Our starting design is a 67-residue minibinder that lays its third strand alongside a strand of the target, while its first helix and the following loop settle over the neighbouring surface. The target is a YopX protein domain-containing protein from Bacillaceae.

Here is the target: MVSNEFYAWDEELNKMYNGDEIEERDDLDAWLSYGTLAIYRIDEGEYTQLDPLKVIYKDTKHKSWLVEGDVLTSNRYPYQDEGKYNYHGVVEWDEEYGAFVLVKCCVDKDKAGISDGMADLLGELDLTEFEVLGNSFENPALLKSEGTINER

And here is the starting design: GITYEVEEEDDGVTVTVEADDEDLALDALRRVPPDKKKLVRDGLTLTVTFDTEEDAEEFLDYVDELQ

Predicted starting complex, target first:
């Protein structure tokens, strides 16, 4: 269930803020502009817009909510496909379907041409045995082959 | 009240808004289009830069309604 709660990503500072921080910090502010959520970091009168990230209520192994960009894993098919491939799932909004999806990203360097980027509707999945490893904003390395280090 | 000045430049339009009180300043601030990544506020003065006059028109229409 998509909620009215949000996090914020600051791409200039590479920093994630949760909803409590957005509400409590003196250097952050948020409001509706033309019906759209606008979140700003304020530095001596200069307002820099942050990227709002939706919170979705969905049961996983250790918590009952996800945030847009969260990276999940499981030991089950299709996230451990036939013992040859390992995948992570990324929570994303799919504009074509108008829904949140879990996008598979192959993290095994031995993949054999199997389609990367396949997506399943988040609302149709049972994620109770999935673990959240991090998110694609703070942890971009989670979207790459095991042991490969990449830039933020 | 609330007043504004528009300065047209070769590559953009700068709007400076002067509000009489905090509530009016916040009303104008909250109507800055959400695609404007940067803006500047100094007390009751708000400065917003738009790419074109067309981009600024919706915001200025709103500020006119606050008067």
């Amino acid at each position: 269930m998509v909620s009215n709660e949000f996090y914020a990503w600051d791409e200039e500072l590479n920093k994630m803020y949760n909803g409590d921080e957005i509400e409590e910090r003196d250097d952050l502010d948020a409001w509706l502009s033309y019906g759209t959520l606008a979140i700003y970091r304020i530095d001596e009168g200069e307002y820099t817009q942050l990227d709002p990230l939706k919170v979705i209520y969905k049961d996983t192994k250790h918590k009952s909510w996800l945030v847009e960009g969260d990276v999940l894993t499981s030991n089950r098919y299709p996230y451990q496909d036939e013992g040859k491939y390992n995948y992570h799932g990324v929570v994303e909004w799919d504009e074509e379907y108008g829904a949140f999806v879990l996008v598979k990203c192959c993290v095994d360097k031995d993949k054999a041409g199997i389609s990367d980027g396949m997506a399943d509707l988040l609302g149709e999945l049972d994620l109770t045995e999935f673990e959240v490893l991090g998110n694609s904003f703070e942890n971009p390395a989670l979207l790459k082959s095991e042991g490969t280090i990449n830039e933020r | 009240g609330i007043t504004y000045e528009v300065e047209e430049e070769d590559d953009g339009v700068t709007v400076t808004v002067e509000a009489d009180d905090e509530d009016l300043a916040l009303d104008a601030l909250r109507r800055v289009p959400p695609d404007k990544k940067k803006l500047v506020r100094d007390g009751l003065t708000l400065t917003v830069t738009f790419d074109t006059e067309e981009d600024a028109e919706e915001f200025l229409d709103y500020v006119d309604e606050l008067q």

Every structure and outcome we discuss is computed from a predicted interface, not measured.

Binder residues K37, L39 and R41 pair backbone to backbone with the target's Q49, Y47 and G45. The binder's L29, L39 and R41 gather around target Y47, its L29 and R30 lean on target W31, and its P33 and P34 meet target Y34. Binder K37 and K38 add salt bridges. At each step we edit the best design so far, which we call the parent sequence.

## Step 1: Both helices

Grafting R30->H + E54->R onto the starting design improves its predicted grip on the target. Histidine still rests on the target's W31, though the backbone hydrogen bond to target S33 goes. Position 54 makes no lasting contact. Elsewhere, binder K36 gains hydrogen bonds to target Y40 and Q49, while P34 loses its bond to Q49. A compact ring may suit the tryptophan, but we cannot separate the edits. Both go forward.

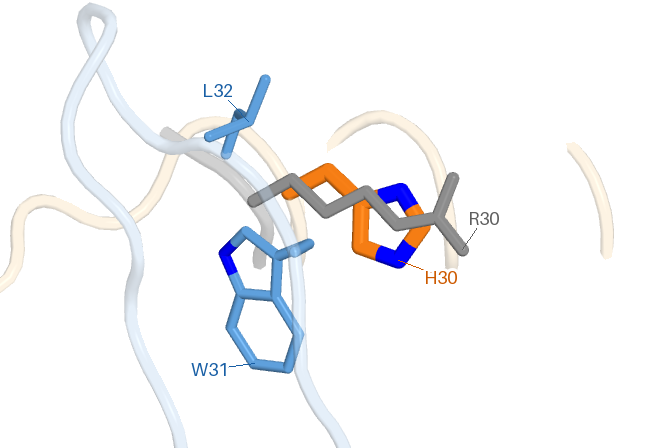
R30->H beside target W31 and L32, with the old side chain gray, the new one orange and target residues blue. Throughout, dashed lines are the polar contacts of just the one model drawn; the text follows the consensus of the predictions, so the two can differ.

## Step 2: Positions 36, 39 and 62

Per the model, K36->M + L39->S + Y62->K probably impairs recognition of the target. Methionine gives up the lysine's contacts with target Y40. Serine preserves the strand pairing but loses leucine's nonpolar contact with target Y47, while K62 still meets target Y34. Either loss could matter, and we keep the parent sequence.

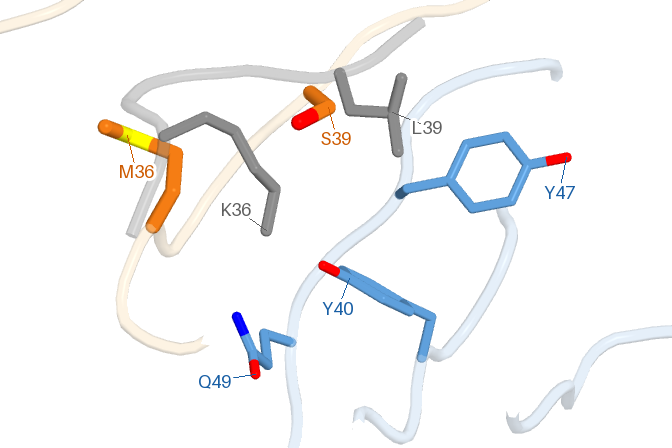
L39->S and K36->M with target Y40, Y47 and Q49.

## Step 3: Loop and tail

If K36->P + E65->R + Q67->N is made, predicted binding is likely to be comparable. Proline drops the lysine's hydrogen bonds to target Y40 and Q49, but binder D35 picks up a backbone bond to Q49, perhaps compensating. Positions 65 and 67 have no stable contact before or after. We adopt none of these edits.

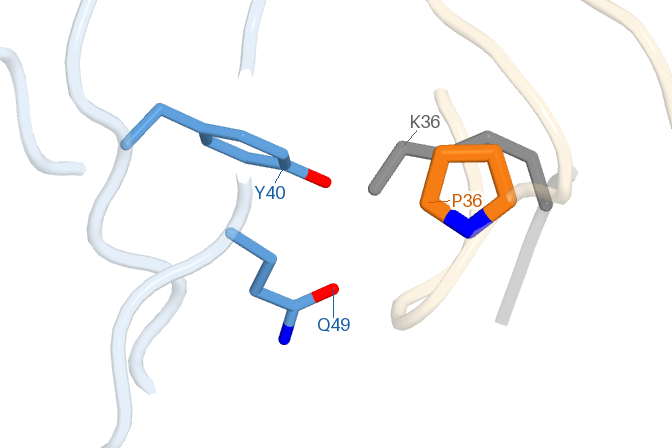
K36->P near target Y40 and Q49.

## Step 4: The charge at 41

Of the two, the parent sequence and the R41->E variant, the better predicted binder is the parent, by far. Arginine pairs with the target's G45 backbone and lies against its Y47; with glutamate, the binder cannot be placed reliably. A shorter, negative side chain plausibly suits neither that ring nor the target's nearby E44 and E46.

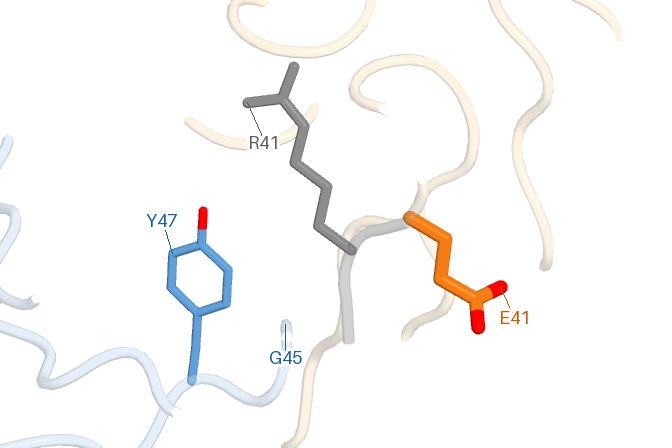
R41->E laid onto the parent's pose, with target G45 and Y47.

## Step 5: Positions 30 and 41

For H30->R + R41->K, the computed call is worse. The restored R30 touches target W31, as histidine does. K41 keeps the positive charge and the pairing with target G45, but loses contact with target Y47. Arginine's flat end may offer the ring something that charge alone cannot, though the reversal at 30 may also contribute.

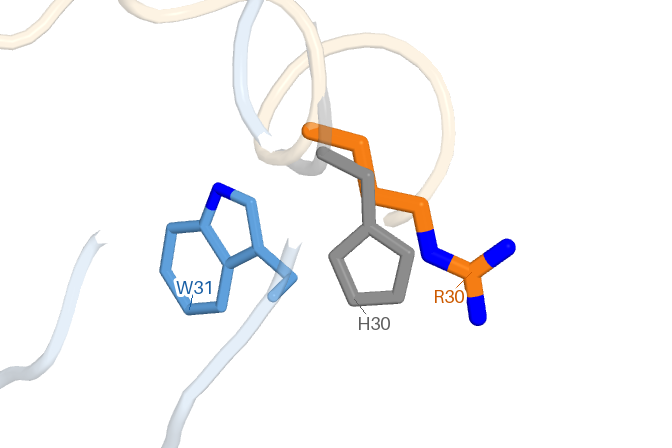
H30->R against target W31.

## Step 6: Positions 38, 41 and 62

Grafting K38->R + R41->G + Y62->L onto the parent sequence greatly loosens its modelled grip. R38 gains a salt bridge to target E46, and L62 stays on target Y34. Glycine still pairs with target G45 but has no side chain to cover Y47, and it generally steadies strands poorly. That makes position 41 a reasonable suspect.

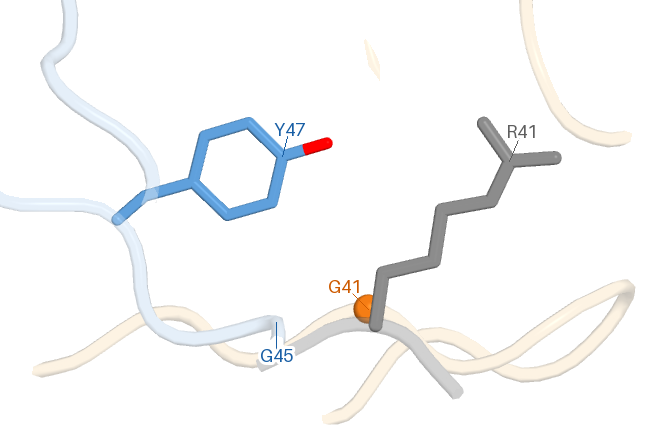
R41->G with target G45 and Y47.

## Step 7: Positions 31, 36 and 40

Per the model, R31->G + K36->R + V40->S probably weakens recognition. Binder position 31 loses its backbone hydrogen bond to target Y34. R36 holds on to target Y40 but releases Q49, and S40 touches target E46 as valine does. The lost bonds, or glycine loosening the helix, may outweigh binder P34's new contacts with target T36 and Q49.

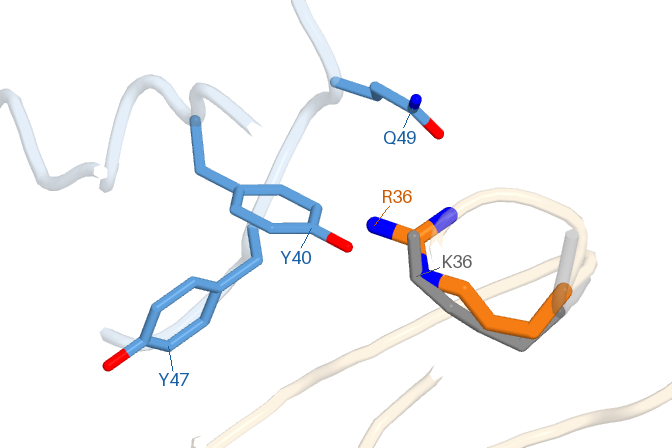
K36->R among target Y40, Y47 and Q49.

## Step 8: Positions 31 and 39

If R31->N + L39->D is made, binding is expected to be far poorer. In the parent, R31 makes a backbone hydrogen bond to target Y34 and L39 lies on target Y47. The variant has no dependable docked arrangement. Burying aspartate's charge against an aromatic surface would be costly, though that edit is not isolated here.

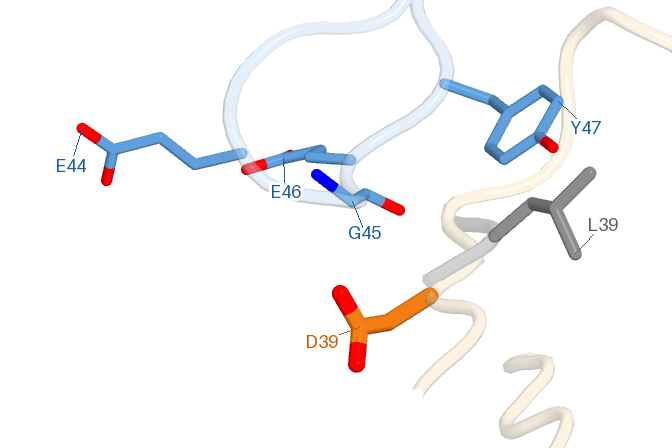
L39->D laid onto the parent's pose, with target E44, G45, E46 and Y47.

## Step 9: Positions 30, 34 and 39

Between the parent sequence and the H30->Y + P34->S + L39->Y variant, the prediction strongly prefers the parent. The variant's placement is uncertain, so we reason from the old contacts. Tyrosines may be too bulky where H30 meets target W31 and L39 meets target Y47, and serine may relax a loop that proline holds stiff.

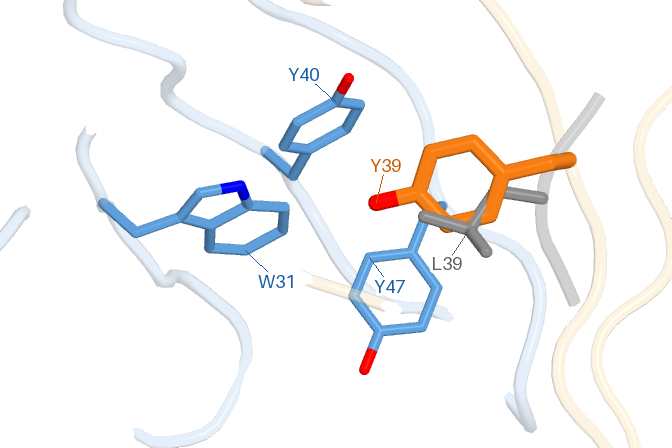
L39->Y with target W31, Y40 and Y47.

## Step 10: Positions 29, 32 and 41

For L29->F + V32->P + R41->G, the computed call is far worse, and no trustworthy complex emerges. Phenylalanine may crowd leucine's place against target W31 and Y47. Proline constrains the backbone where V32 bonds to target S33, and glycine again removes the arginine from Y47. Any of these could be responsible.

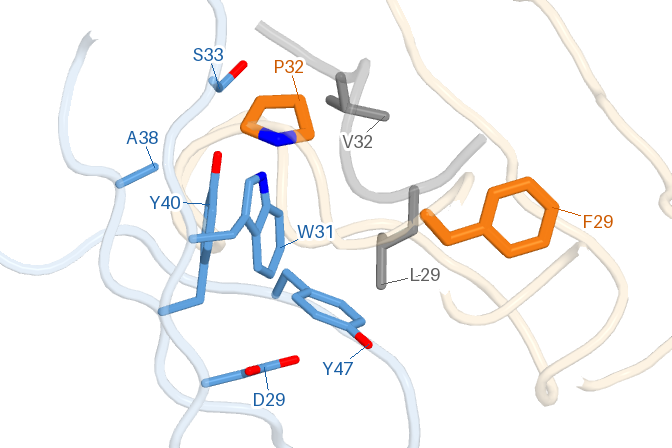
V32->P and L29->F laid onto the parent's pose, with target D29, W31, S33, A38, Y40 and Y47.

## Step 11: Positions 31, 59 and 62

Grafting R31->F + F59->A + Y62->K onto the parent sequence loosens its predicted grip. Each position keeps its relationship with target Y34: a backbone bond at 31, a glancing touch at 59, side-chain contact at 62. Binder K36, however, loses its hold on target Y40 and Q49. The cause may be indirect, perhaps a shift in the binder's fold when F59 shrinks.

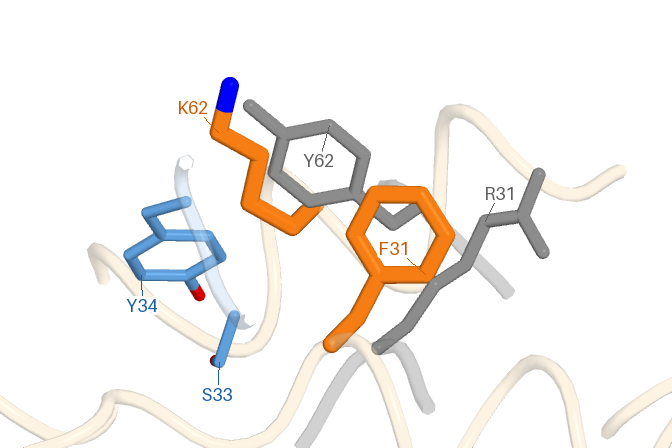
R31->F and Y62->K near target S33 and Y34.

## Step 12: Positions 30, 33 and 41

Per the model, H30->N + P33->D + R41->Y probably impairs recognition severely. The parent's residues rest against target W31, Y34 and Y47 respectively, and the variant finds no convincing position. Small polar side chains may cover the first two rings poorly, and we cannot judge the new tyrosine separately.

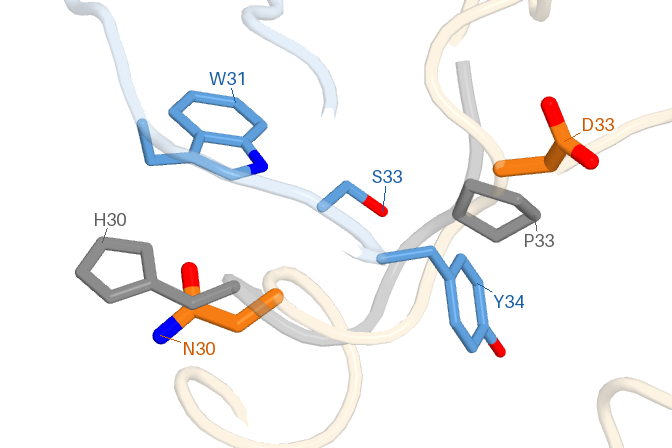
H30->N and P33->D with target W31, S33 and Y34.

## Step 13: A pair of valines

If H30->V + P33->V is made, predicted binding is likely to be much poorer. The parent's contacts with target W31 and Y34 give way to an uncertain complex. Being nonpolar seems insufficient here: valine branches close to the backbone, which is awkward in a helix, and it lacks proline's hold on loop shape.

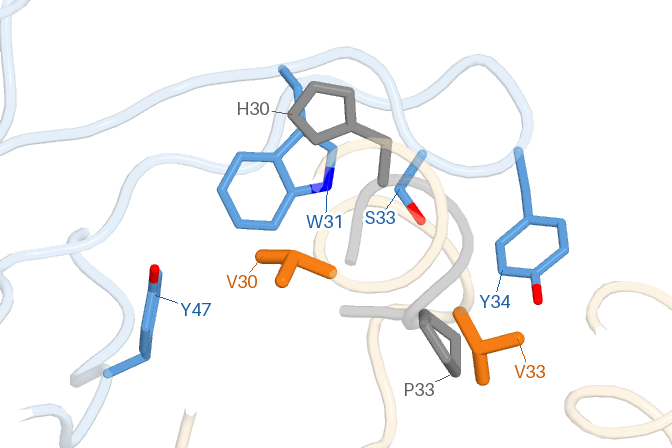
H30->V and P33->V laid onto the parent's pose, with target W31, S33, Y34 and Y47.

## Step 14: The two leucines

Of the parent sequence and the L29->A + L39->V variant, the parent is by far the better predicted binder. Both leucines touch target Y47, and L29 also reaches target W31. The variant cannot be docked with confidence. Its side chains remain nonpolar but are shorter, which suggests that reach matters at one or both positions.

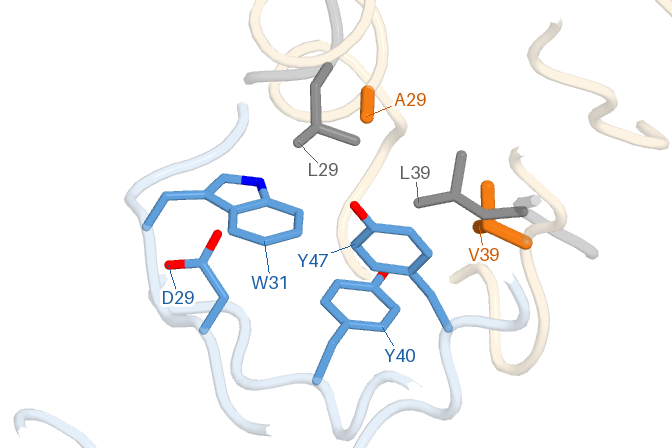
L39->V and L29->A with target D29, W31, Y40 and Y47.

## Step 15: Position 62 alone

For Y62->R, the computed call is no real difference. Arginine lies against target Y34 as tyrosine does, so this contact apparently needs no aromatic partner. Binder P34 gains contact with target T36, while R31 loses its backbone bond to Y34. The parent sequence is still the one from step 1.

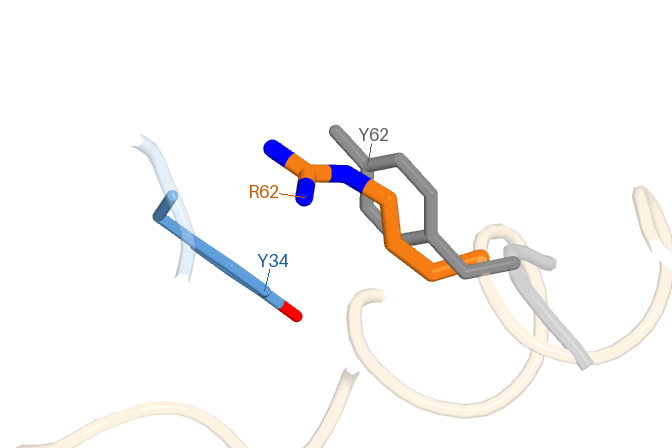
Y62->R against target Y34.

## Step 16: Positions 33 and 62

Grafting P33->K + Y62->L onto the parent sequence weakens its modelled grip. Both new side chains still touch target Y34, but binder R31 loses its bond to that residue and K36 lets go of target Y40, while H30 and P34 gain contacts. Removing the proline may rearrange the loop, although leucine could share the blame.

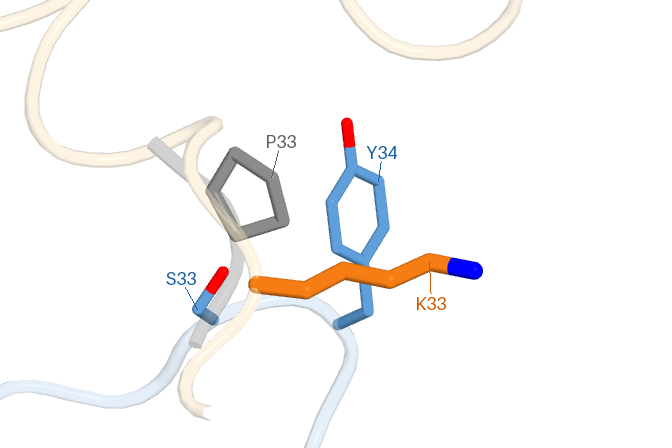
P33->K beside target S33 and Y34.

## Step 17: Positions 26, 36 and 62

Per the model, L26->R + K36->P + Y62->R probably enhances recognition. Proline again trades the lysine's hydrogen bonds for a backbone bond between binder D35 and target Q49. R62 stays on target Y34, and binder P34 settles against target S33 and Y34.

The edits at 36 and 62 appear in earlier neutral steps, and position 26 makes no persistent contact, so the contacts do not settle whether R26 or the combination is responsible. All three go forward.

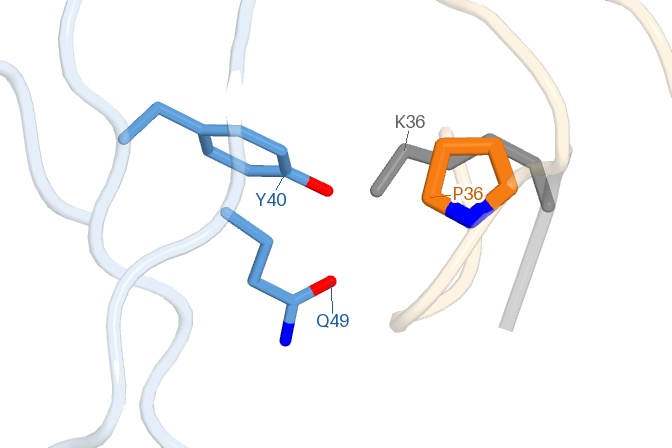
K36->P with target Y40 and Q49.

## Step 18: Position 36 alone

If P36->Q is made in this new parent sequence, binding is predicted to be better. Proline only grazes target Y40 and Q49, whereas Q36 forms backbone-mediated hydrogen bonds with both. Binder P34 and K37 also bond to Q49, and H30 to target S33, although binder P33, D35 and V40 lose contacts. Glutamine restores a backbone NH and some freedom, which may let the loop fit the target's strand more closely. We keep the edit.

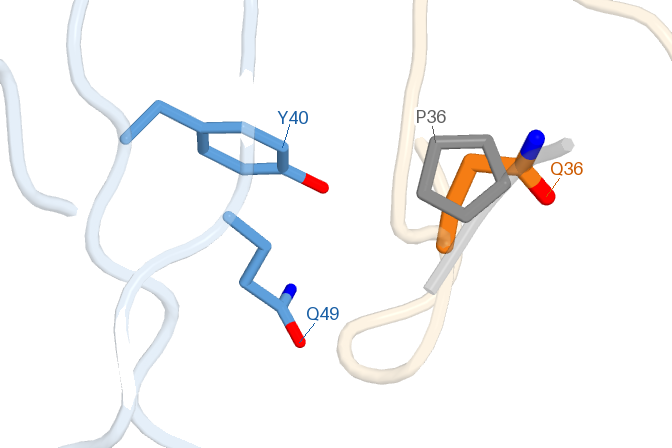
P36->Q with target Y40 and Q49.

## What this target wants

The best design carries L26->R + R30->H + K36->Q + E54->R + Y62->R. It has a confidently modelled interface and is predicted to bind far better than the start.

Here is its sequence: GITYEVEEEDDGVTVTVEADDEDLARDALHRVPPDQKKLVRDGLTLTVTFDTERDAEEFLDRVDELQ

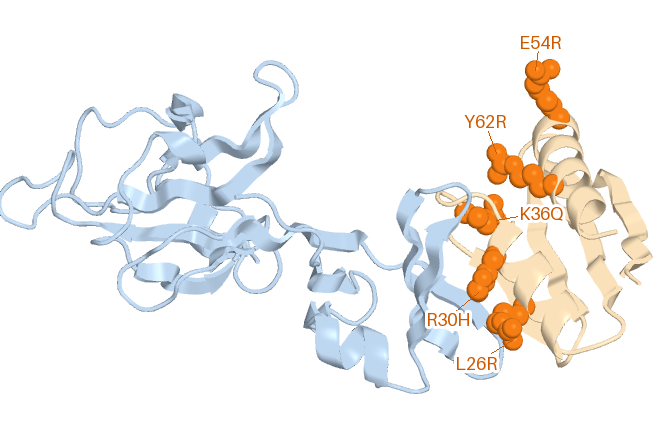
The whole final complex, with the target pale blue, the binder pale orange and side chains that differ from the start as orange spheres.

The predictions favor a binder that pairs K37, L39 and R41 with the target's strand and covers the aromatic residues beside it. That means leucines at 29 and 39 and arginine at 41 around target Y47, with histidine the apparent choice at 30 against target W31. Binder K38 adds a salt bridge to target E12.

In the binder's loop, they favor keeping V32, P33 and P34, with glutamine preferred over proline at 36 to engage target Y40 and Q49. Position 62 accepts tyrosine or arginine against target Y34. The arginines at 26 and 54 have no demonstrated interface role.

What they disfavor most clearly is glutamate at 41. With less certainty, because those edits come in groups, they also argue against other replacements for R41, against removing the prolines at 33 and 34, and against making the two leucines smaller or bulkier, or putting a polar residue at 39.